The target was the FAD assembly factor SdhE from Pseudomonadota.

Target sequence (residues named without a prefix): MTALIAEEDISRIRWHCRRGMLELDMVLARFLEEHIDRLATPQWQEFERLVALEDQVLWQRITATAVTDSTVERLLRGCIVS

Starting antibody Fv (heavy chain H: and light chain L:, each numbered sequentially): VH: QVQLQESGPGLVKPSETLSLTCTVSGFSVSNYNAHWVRQAPGKGLEWLGVIFVDGETDYNTPFTSRLTISVDTSKNQFSLKLSSVTAADTAVYYCARDEGRIPAHWGQGTLVTVSS VL: EIVLTQSPDFQSVTPKEKVTITCRASQSVDDDLHWYQQKPDQSPKLLIKHASTLLSGIPSRFSGSGSGTDFTLTINSLEAEDAATYYCQQDYSLPLTFGQGTKLEIK

The two are predicted to dock like this:
């Protein structure tokens, strides 16, 4: 399976997922493990925008029950361990 | 109050291993990533590496073969080992707690001199 | 590796004057650029994160601006205690890198 983003970008994205908030870091790590080879460039761009948010803002987005039309937000919500 | 304190021998002989401990208080090493940074006398800051809460590490390229960063949760300490040292490794060594990927809270530093 | 180049390397300044230090990145780092102050025989102290966010307890005379490749640290009215070396640092990608430093002295 061919990666849809460059290795240099994957490395940077992995680093941006290491935020120091344990619960969030675990969700982001699971997201990368499950989706790194499957998402197209627009979805990776959306993911990068989401990880640019502050930890509490991002956490509130992915733990929210409100409907979202973002595919990336839905996939992230599916990575929460309950 | 968050505090970090580096300690170790101030003098190390060439070709030996430099070994430092970062003792912390006010937080648990199991909850925060940590950085090591050094500064040669009169020179700028050089990032050495980071240890993550899951135990993984990333090292600056020149140090990948010589550097080991570790954590001891029972002692609430981070540690650094740098093997095969030369005079070029003489520096003040700092540990720093990560906050959002930024080395934000620093220890006071400890000078290590590599000399015969 | 992202190289950060500061300007000037050294500046001797009069109290109460405005000081500007620049940091240029070899490629875009978005706003992942931070400023530290290091006084003699002390460890670095984080002043500003994400280009412009002032840390709690840092005097309001310090400010930062910029994004992408060009960044500025400003000290609006210099105090004697501001004599130090200032470093920019990026965390956009590993390895983390610092600028070479700008030393400010008081005339």
């Amino acid at each position: 399976m061919t990666a849809l983003i460059a290795e240099e970008d994957i490395s940077r994205i992995r680093w941006h997922c290491r935020r120091g908030m344990l619960e969030l870091d675990m969700v982001l790590a699971r997201f990368l493990e499950e989706h790194i080879d499957r998402l197209a460039t627009p979805q990776w761009q959306e993911f990068e925008r989401l990880v640019a948010l502050e930890d509490q803002v991002l956490w509130q987005r992915i733990t929210a029950t409100a409907v979202t039309d973002s595919t990336v937000e839905r996939l992230l919500r599916g990575c929460i361990v309950s | 109050q968050v505090q970090l304190q580096e300690s170790g021998p101030g003098l190390v002989k060439p070709s030996e291993t430099l070994s430092l401990t970062c003792t912390v208080s006010g937080f648990s090493v199991s909850n925060y990533n940590a950085h090591w940074v050094r500064q040669a006398p009169g020179k700028g800051l050089e990032w050495l590496g980071v240890i993550f809460v899951d135990g993984e590490t990333d090292y600056n390229t020149p140090f990948t073969s010589r550097l080991t960063i570790s954590v001891d949760t029972s002692k609430n300490q981070f540690s650094l080992k740098l093997s095969s040292v030369t005079a070029a490794d003489t520096a003040v060594y700092y540990c720093a707690r990560d906050e959002g990927r930024i080395p934000a809270h620093w220890g006071q530093g400890t000078l290590v001199t590599v000399s015969s | 590796e992202i190289v950060l180049t500061q300007s000037p390397d050294f500046q001797s300044v009069t109290p109460k004057e405005k000081v500007t230090i620049t940091c240029r990145a070899s490629q875009s780092v978005d706003d992942d650029l931070h400023w530290y102050q290091q006084k003699p025989d002390q460890s670095p102290k984080l002043l500003i994160k994400h280009a412009s966010t002032l840390l709690s307890g840092i005097p309001s005379r310090f400010s930062g601006s910029g994004s992408g490749t060009d960044f500025t640290l400003t000290i609006n009215s210099l105090e004697a205690e501001d004599a130090a070396t200032y470093y920019c640092q990026q965390d956009y990608s590993l390895p983390l890198t610092f600028g070479q430093g700008t030393k400010l002295e008081i005339k």

All structures and binding outcomes here were predicted by computation, and none was measured in an assay.

Carrying H:Gly100Asn and H:Arg101Ile, the complex in the first trial was predicted to be less stable than that of the starting design. In CDR-H3, H:Gly100 had only grazed the target's Arg19, while H:Arg101 had rested against Trp15 and His16 and hydrogen-bonded to the His16 backbone. The variant could not be placed reliably on the target. Isoleucine has no side-chain hydrogen-bond donor, and replacing glycine restricts a loop's flexibility, so either change could have been responsible. Both were dropped.

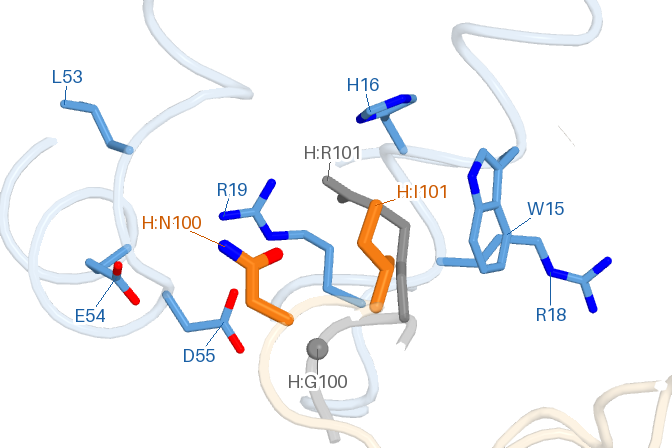
H:Gly100Asn and H:Arg101Ile near target residues including Trp15, His16, Arg18 and Arg19, with old side chains in gray, new ones in orange and the target's in blue. Throughout, dashed lines are the polar contacts of just the one model drawn; the text goes by what most predictions agree on, which may be fewer bonds.

The second trial made L:Asp91Asn in CDR-L3, and predicted binding moved upward. Both residues hydrogen-bonded to the target's Trp15 through their backbone, so the contacts did not explain the gain. Asparagine keeps roughly the shape of aspartate without its charge, which may have made it easier to shield from water at the interface. This variant became the best design so far.

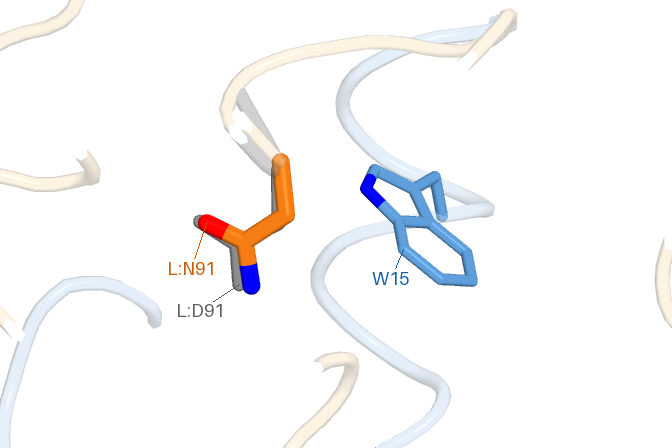
L:Asp91Asn beside the target's Trp15.

At the neighbouring position, L:Tyr92Trp was expected to leave binding about unchanged. Like tyrosine, tryptophan lay against the target's Arg12 and His16 and bonded to His16 through its backbone. The larger ring system apparently found nothing more to hold, and tyrosine stayed.

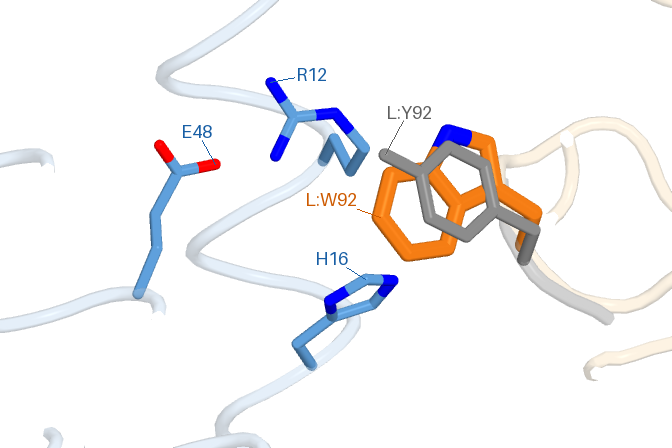
L:Tyr92Trp with the target's Arg12, His16 and Glu48.

H:Phe52Glu, in CDR-H2, seemed to diminish predicted affinity sharply. Phenylalanine had lain against the target's Trp15 and Arg18. Glutamate still touched Arg18 and formed a salt bridge with it, but the Trp15 contact disappeared, as did the bridge from H:Glu56 to Arg18. The change thus appeared to trade one salt bridge for another while giving up aromatic packing, and it was discarded.

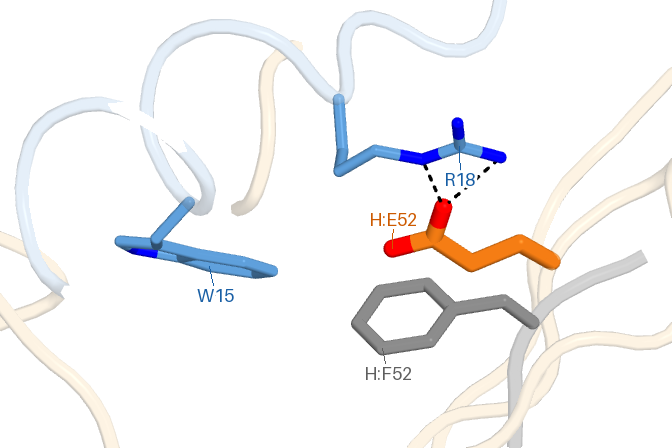
H:Phe52Glu with the target's Trp15 and Arg18.

The L:Leu94Pro variant was predicted to bind less strongly than the best design so far. Proline kept this CDR-L3 position in contact with the target's Trp15, and H:Arg101 gained a hydrogen bond to His16, but L:Tyr92 no longer packed against that histidine. Proline's constrained backbone may have disturbed the loop, spreading the cost to a nearby residue. Leucine was retained.

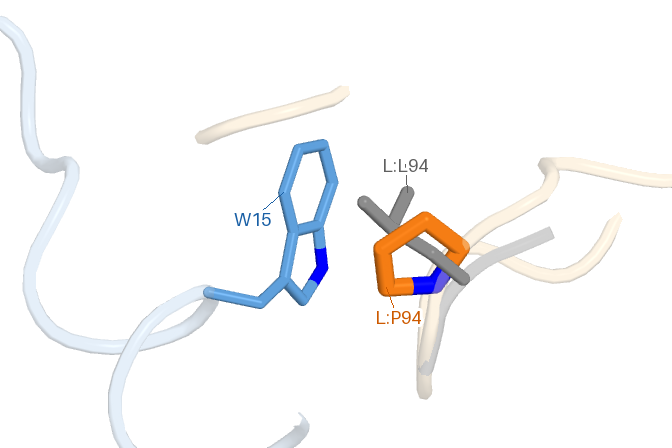
L:Leu94Pro beside the target's Trp15.

With H:Val53Ile and L:Asn91Ser together, the modelled complex appeared about as stable as that of the best design so far. In CDR-H2, valine had made no lasting contact with the target, whereas isoleucine reached Leu22. Serine preserved the backbone hydrogen bond to Trp15. Either both changes mattered little or their effects cancelled, and this trial alone could not say which. The pair was not adopted.

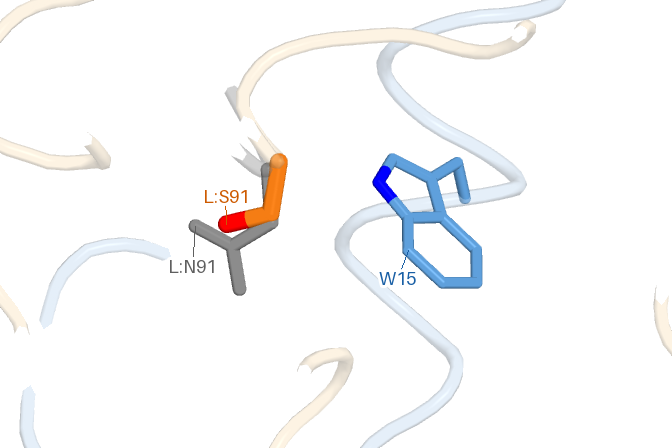
L:Asn91Ser beside the target's Trp15.

For H:Arg101Ile combined with L:Leu96Ile, the direction of predicted binding was steeply downward. Both original residues had touched the target's Trp15, the leucine from CDR-L3. In the best design so far, the arginine also lay against His16 and Arg18 and bonded to the His16 backbone. No dependable arrangement emerged for the variant. Altering the surroundings of Trp15 from both chains was a plausible cause, though neither change could be singled out, and neither was kept.

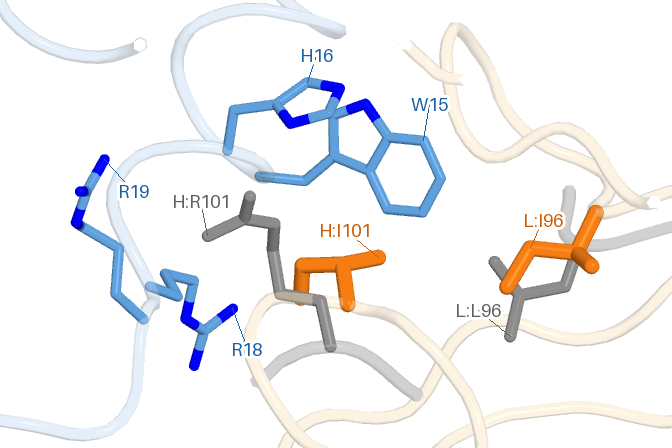
H:Arg101Ile and L:Leu96Ile with the target's Trp15, His16, Arg18 and Arg19.

The prediction for H:Phe52Trp with L:Ser93Arg was that the pair weakened binding. Tryptophan kept phenylalanine's contacts with the target's Trp15 and Arg18. In CDR-L3, serine had only brushed Arg12 and Trp15, whereas arginine bonded to the Glu8 backbone, formed a salt bridge with Asp9 and lay against the similarly charged Arg12. Elsewhere, H:Arg101 gained a hydrogen bond to the Arg18 backbone, and L:Tyr92 lost its packing against His16. Charge repulsion, that lost packing or the bulkier ring might have outweighed the new bonds. Both changes were set aside.

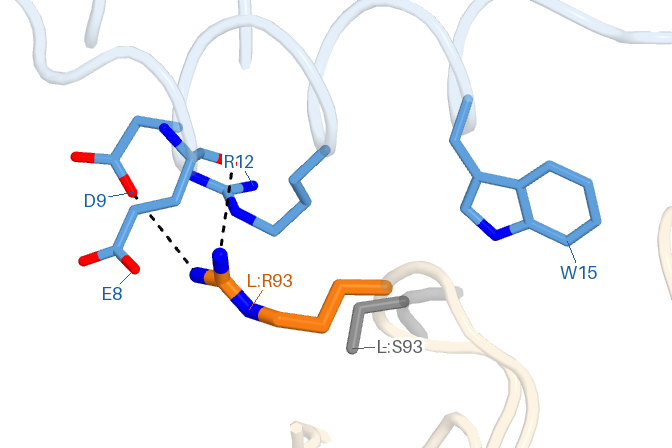
L:Ser93Arg with the target's Glu8, Asp9, Arg12 and Trp15.

L:Tyr92Asn together with L:Leu94Trp seemed to reduce computed affinity greatly. Tyrosine had covered the target's Arg12 and His16, and leucine had met Trp15, but the variant's position was too uncertain for new contacts to be read. The loss of a ring at one site or crowding by a large ring at the other could have unsettled CDR-L3. The best design so far stood.

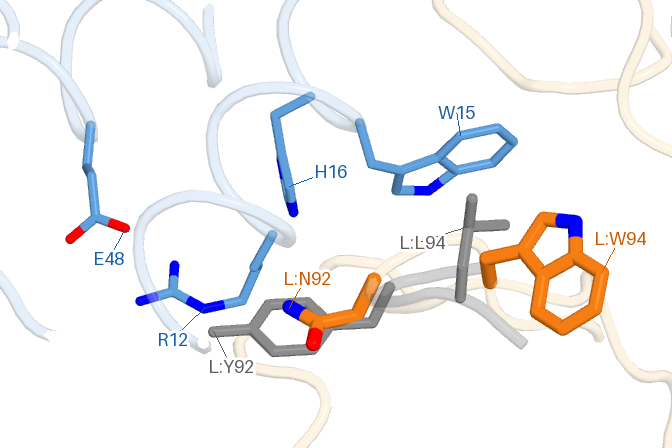
L:Tyr92Asn and L:Leu94Trp with the target's Arg12, Trp15, His16 and Glu48.

The H:Phe52Tyr variant was expected to bind about as strongly as the best design so far. Tyrosine met the target's Trp15 and Arg18 just as phenylalanine had. Set beside the glutamate result, this suggested that the aromatic ring did the useful work and that an added hydroxyl was merely tolerated. Phenylalanine remained.

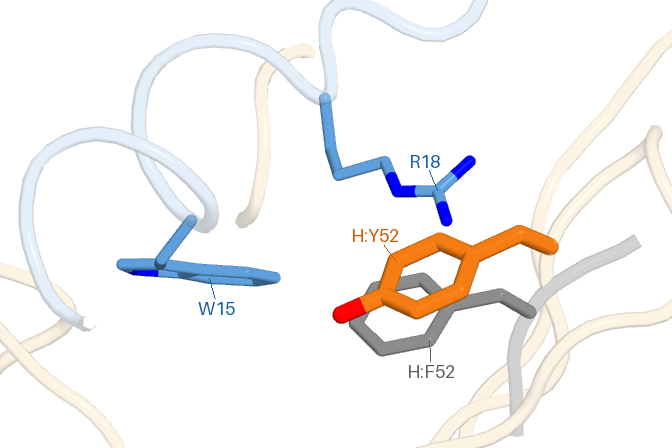
H:Phe52Tyr with the target's Trp15 and Arg18.

Carrying H:Phe52Glu and L:Leu94Tyr, the complex was predicted to be far less stable. Both replaced residues had pressed against the target's Trp15, and the variant gave no trustworthy binding geometry. Because the glutamate had already been very costly alone, this trial revealed little about the tyrosine. Neither change went forward.

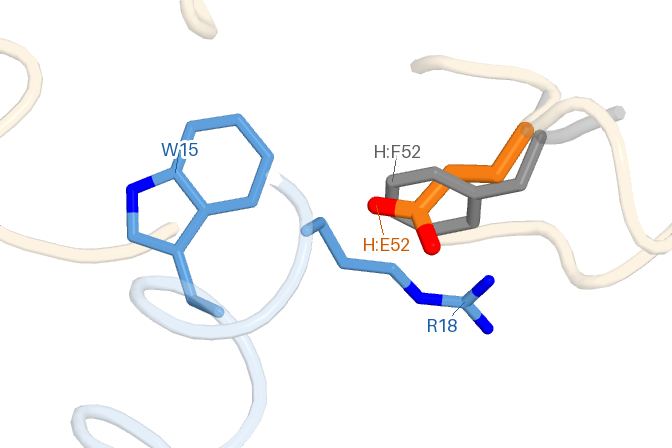
H:Phe52Glu with the target's Trp15 and Arg18, the variant overlaid on the earlier design's pose.

With L:Tyr92Asp, predicted binding showed no clear movement either way. Aspartate gave up tyrosine's packing against the target's His16 but kept the backbone hydrogen bond to it and the contact with Arg12. It also formed a salt bridge with Arg12, as did L:Asp30. Charge pairing apparently made up for the missing ring without surpassing it, and tyrosine was kept.

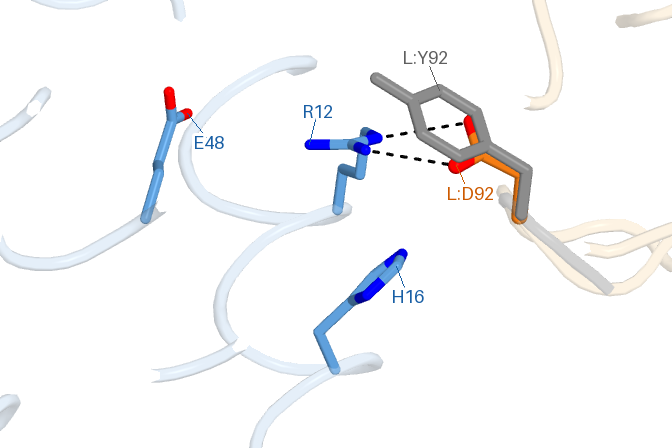
L:Tyr92Asp with the target's Arg12, His16 and Glu48.

Tried on its own, H:Val53Ile was predicted to strengthen binding. Where valine had lacked a steady partner, isoleucine settled against the target's Gly20 and Leu22, its extra carbon probably spanning a small gap to a nonpolar surface. The result also suggested that L:Asn91Ser had offset this benefit earlier, so a lack of charge was probably not all that mattered at that light-chain position. The variant, with H:Ile53 and L:Asn91, became the best design so far.

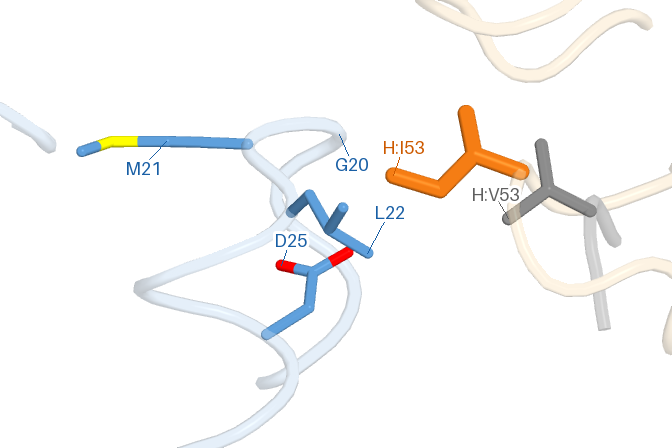
H:Val53Ile with the target's Gly20, Met21, Leu22 and Asp25.

H:Arg101Lys seemed to lower modelled affinity. Lysine still lay against the target's Trp15 and His16 and still held a positive charge near Arg19, but the hydrogen bond to the His16 backbone was gone. Arginine's value therefore probably came from the reach and hydrogen bonding of its guanidinium group, which charge alone could not replace. Arginine stayed.

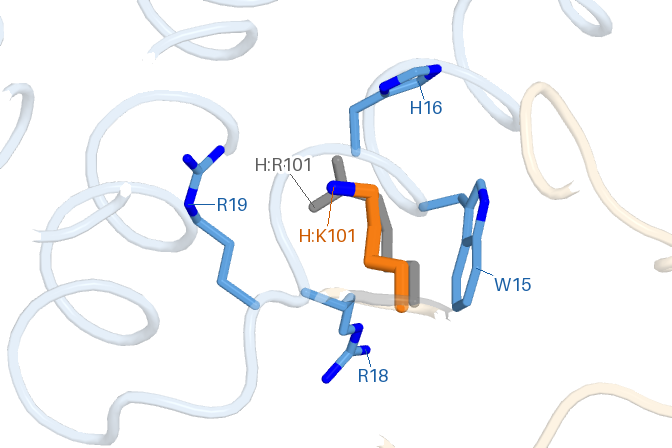
H:Arg101Lys with the target's Trp15, His16, Arg18 and Arg19.

The variant with H:Asn33Leu and L:Ser93Phe was predicted to bind more strongly than the best design so far. In CDR-H1, asparagine had skimmed the target's Arg18 and Gly20, and leucine made similarly faint contact with Arg19 and Gly20. In CDR-L3, serine had scarcely reached Trp15, whereas phenylalanine lay against Glu8 and Arg12. H:Arg101 also gained a hydrogen bond to the Arg18 backbone, while H:Asp54 came near the like charge of Asp25. The ring's new packing was a plausible source of the gain, but neither change was tested alone. Both were kept.

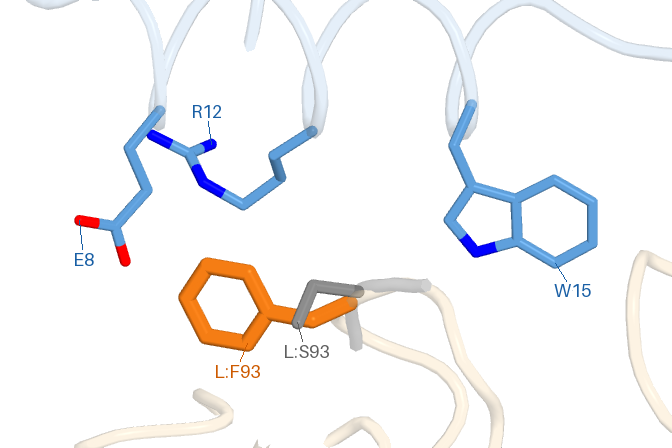
L:Ser93Phe with the target's Glu8, Arg12 and Trp15.

The best design overall carried H:Asn33Leu, H:Val53Ile, L:Asp91Asn and L:Ser93Phe. It was predicted to bind far better than the starting design, and its interface was modelled with confidence.

Final sequence: VH: QVQLQESGPGLVKPSETLSLTCTVSGFSVSNYLAHWVRQAPGKGLEWLGVIFIDGETDYNTPFTSRLTISVDTSKNQFSLKLSSVTAADTAVYYCARDEGRIPAHWGQGTLVTVSS VL: EIVLTQSPDFQSVTPKEKVTITCRASQSVDDDLHWYQQKPDQSPKLLIKHASTLLSGIPSRFSGSGSGTDFTLTINSLEAEDAATYYCQQNYFLPLTFGQGTKLEIK

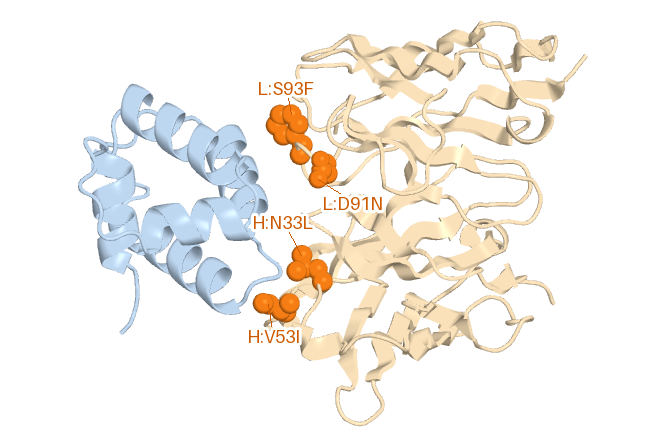
The whole final complex, with the target in pale blue, the binder in pale orange and the side chains that differ from the start as orange spheres.

The predictions favored a binder that surrounded the target's Trp15 and engaged nearby His16 and Arg18. That meant phenylalanine or tyrosine at H:52, leucines at L:94 and L:96, and arginine at H:101 to bond with the target's backbone, with the acidic H:Asp54 and H:Glu56 pairing with Arg18. At L:91 they preferred asparagine to aspartate and, by inference, to serine. L:92 was more permissive, accepting tyrosine, tryptophan or aspartate, each of which kept the backbone bond to His16. Around this core they favored nonpolar side chains: isoleucine at H:53 against Gly20 and Leu22, and phenylalanine at L:93 against Glu8 and Arg12 in combination with leucine at H:33.

They disfavored glutamate at H:52, lysine at H:101 and proline at L:94. Isoleucine at H:101 or L:96, large aromatics at L:94, and tryptophan at H:52 with arginine at L:93 also fared poorly, though these were tried only in pairs. Overall, the predictions favored extending nonpolar contact while leaving the packing around Trp15 and His16 intact, and new salt bridges gave no net gain when that packing was lost.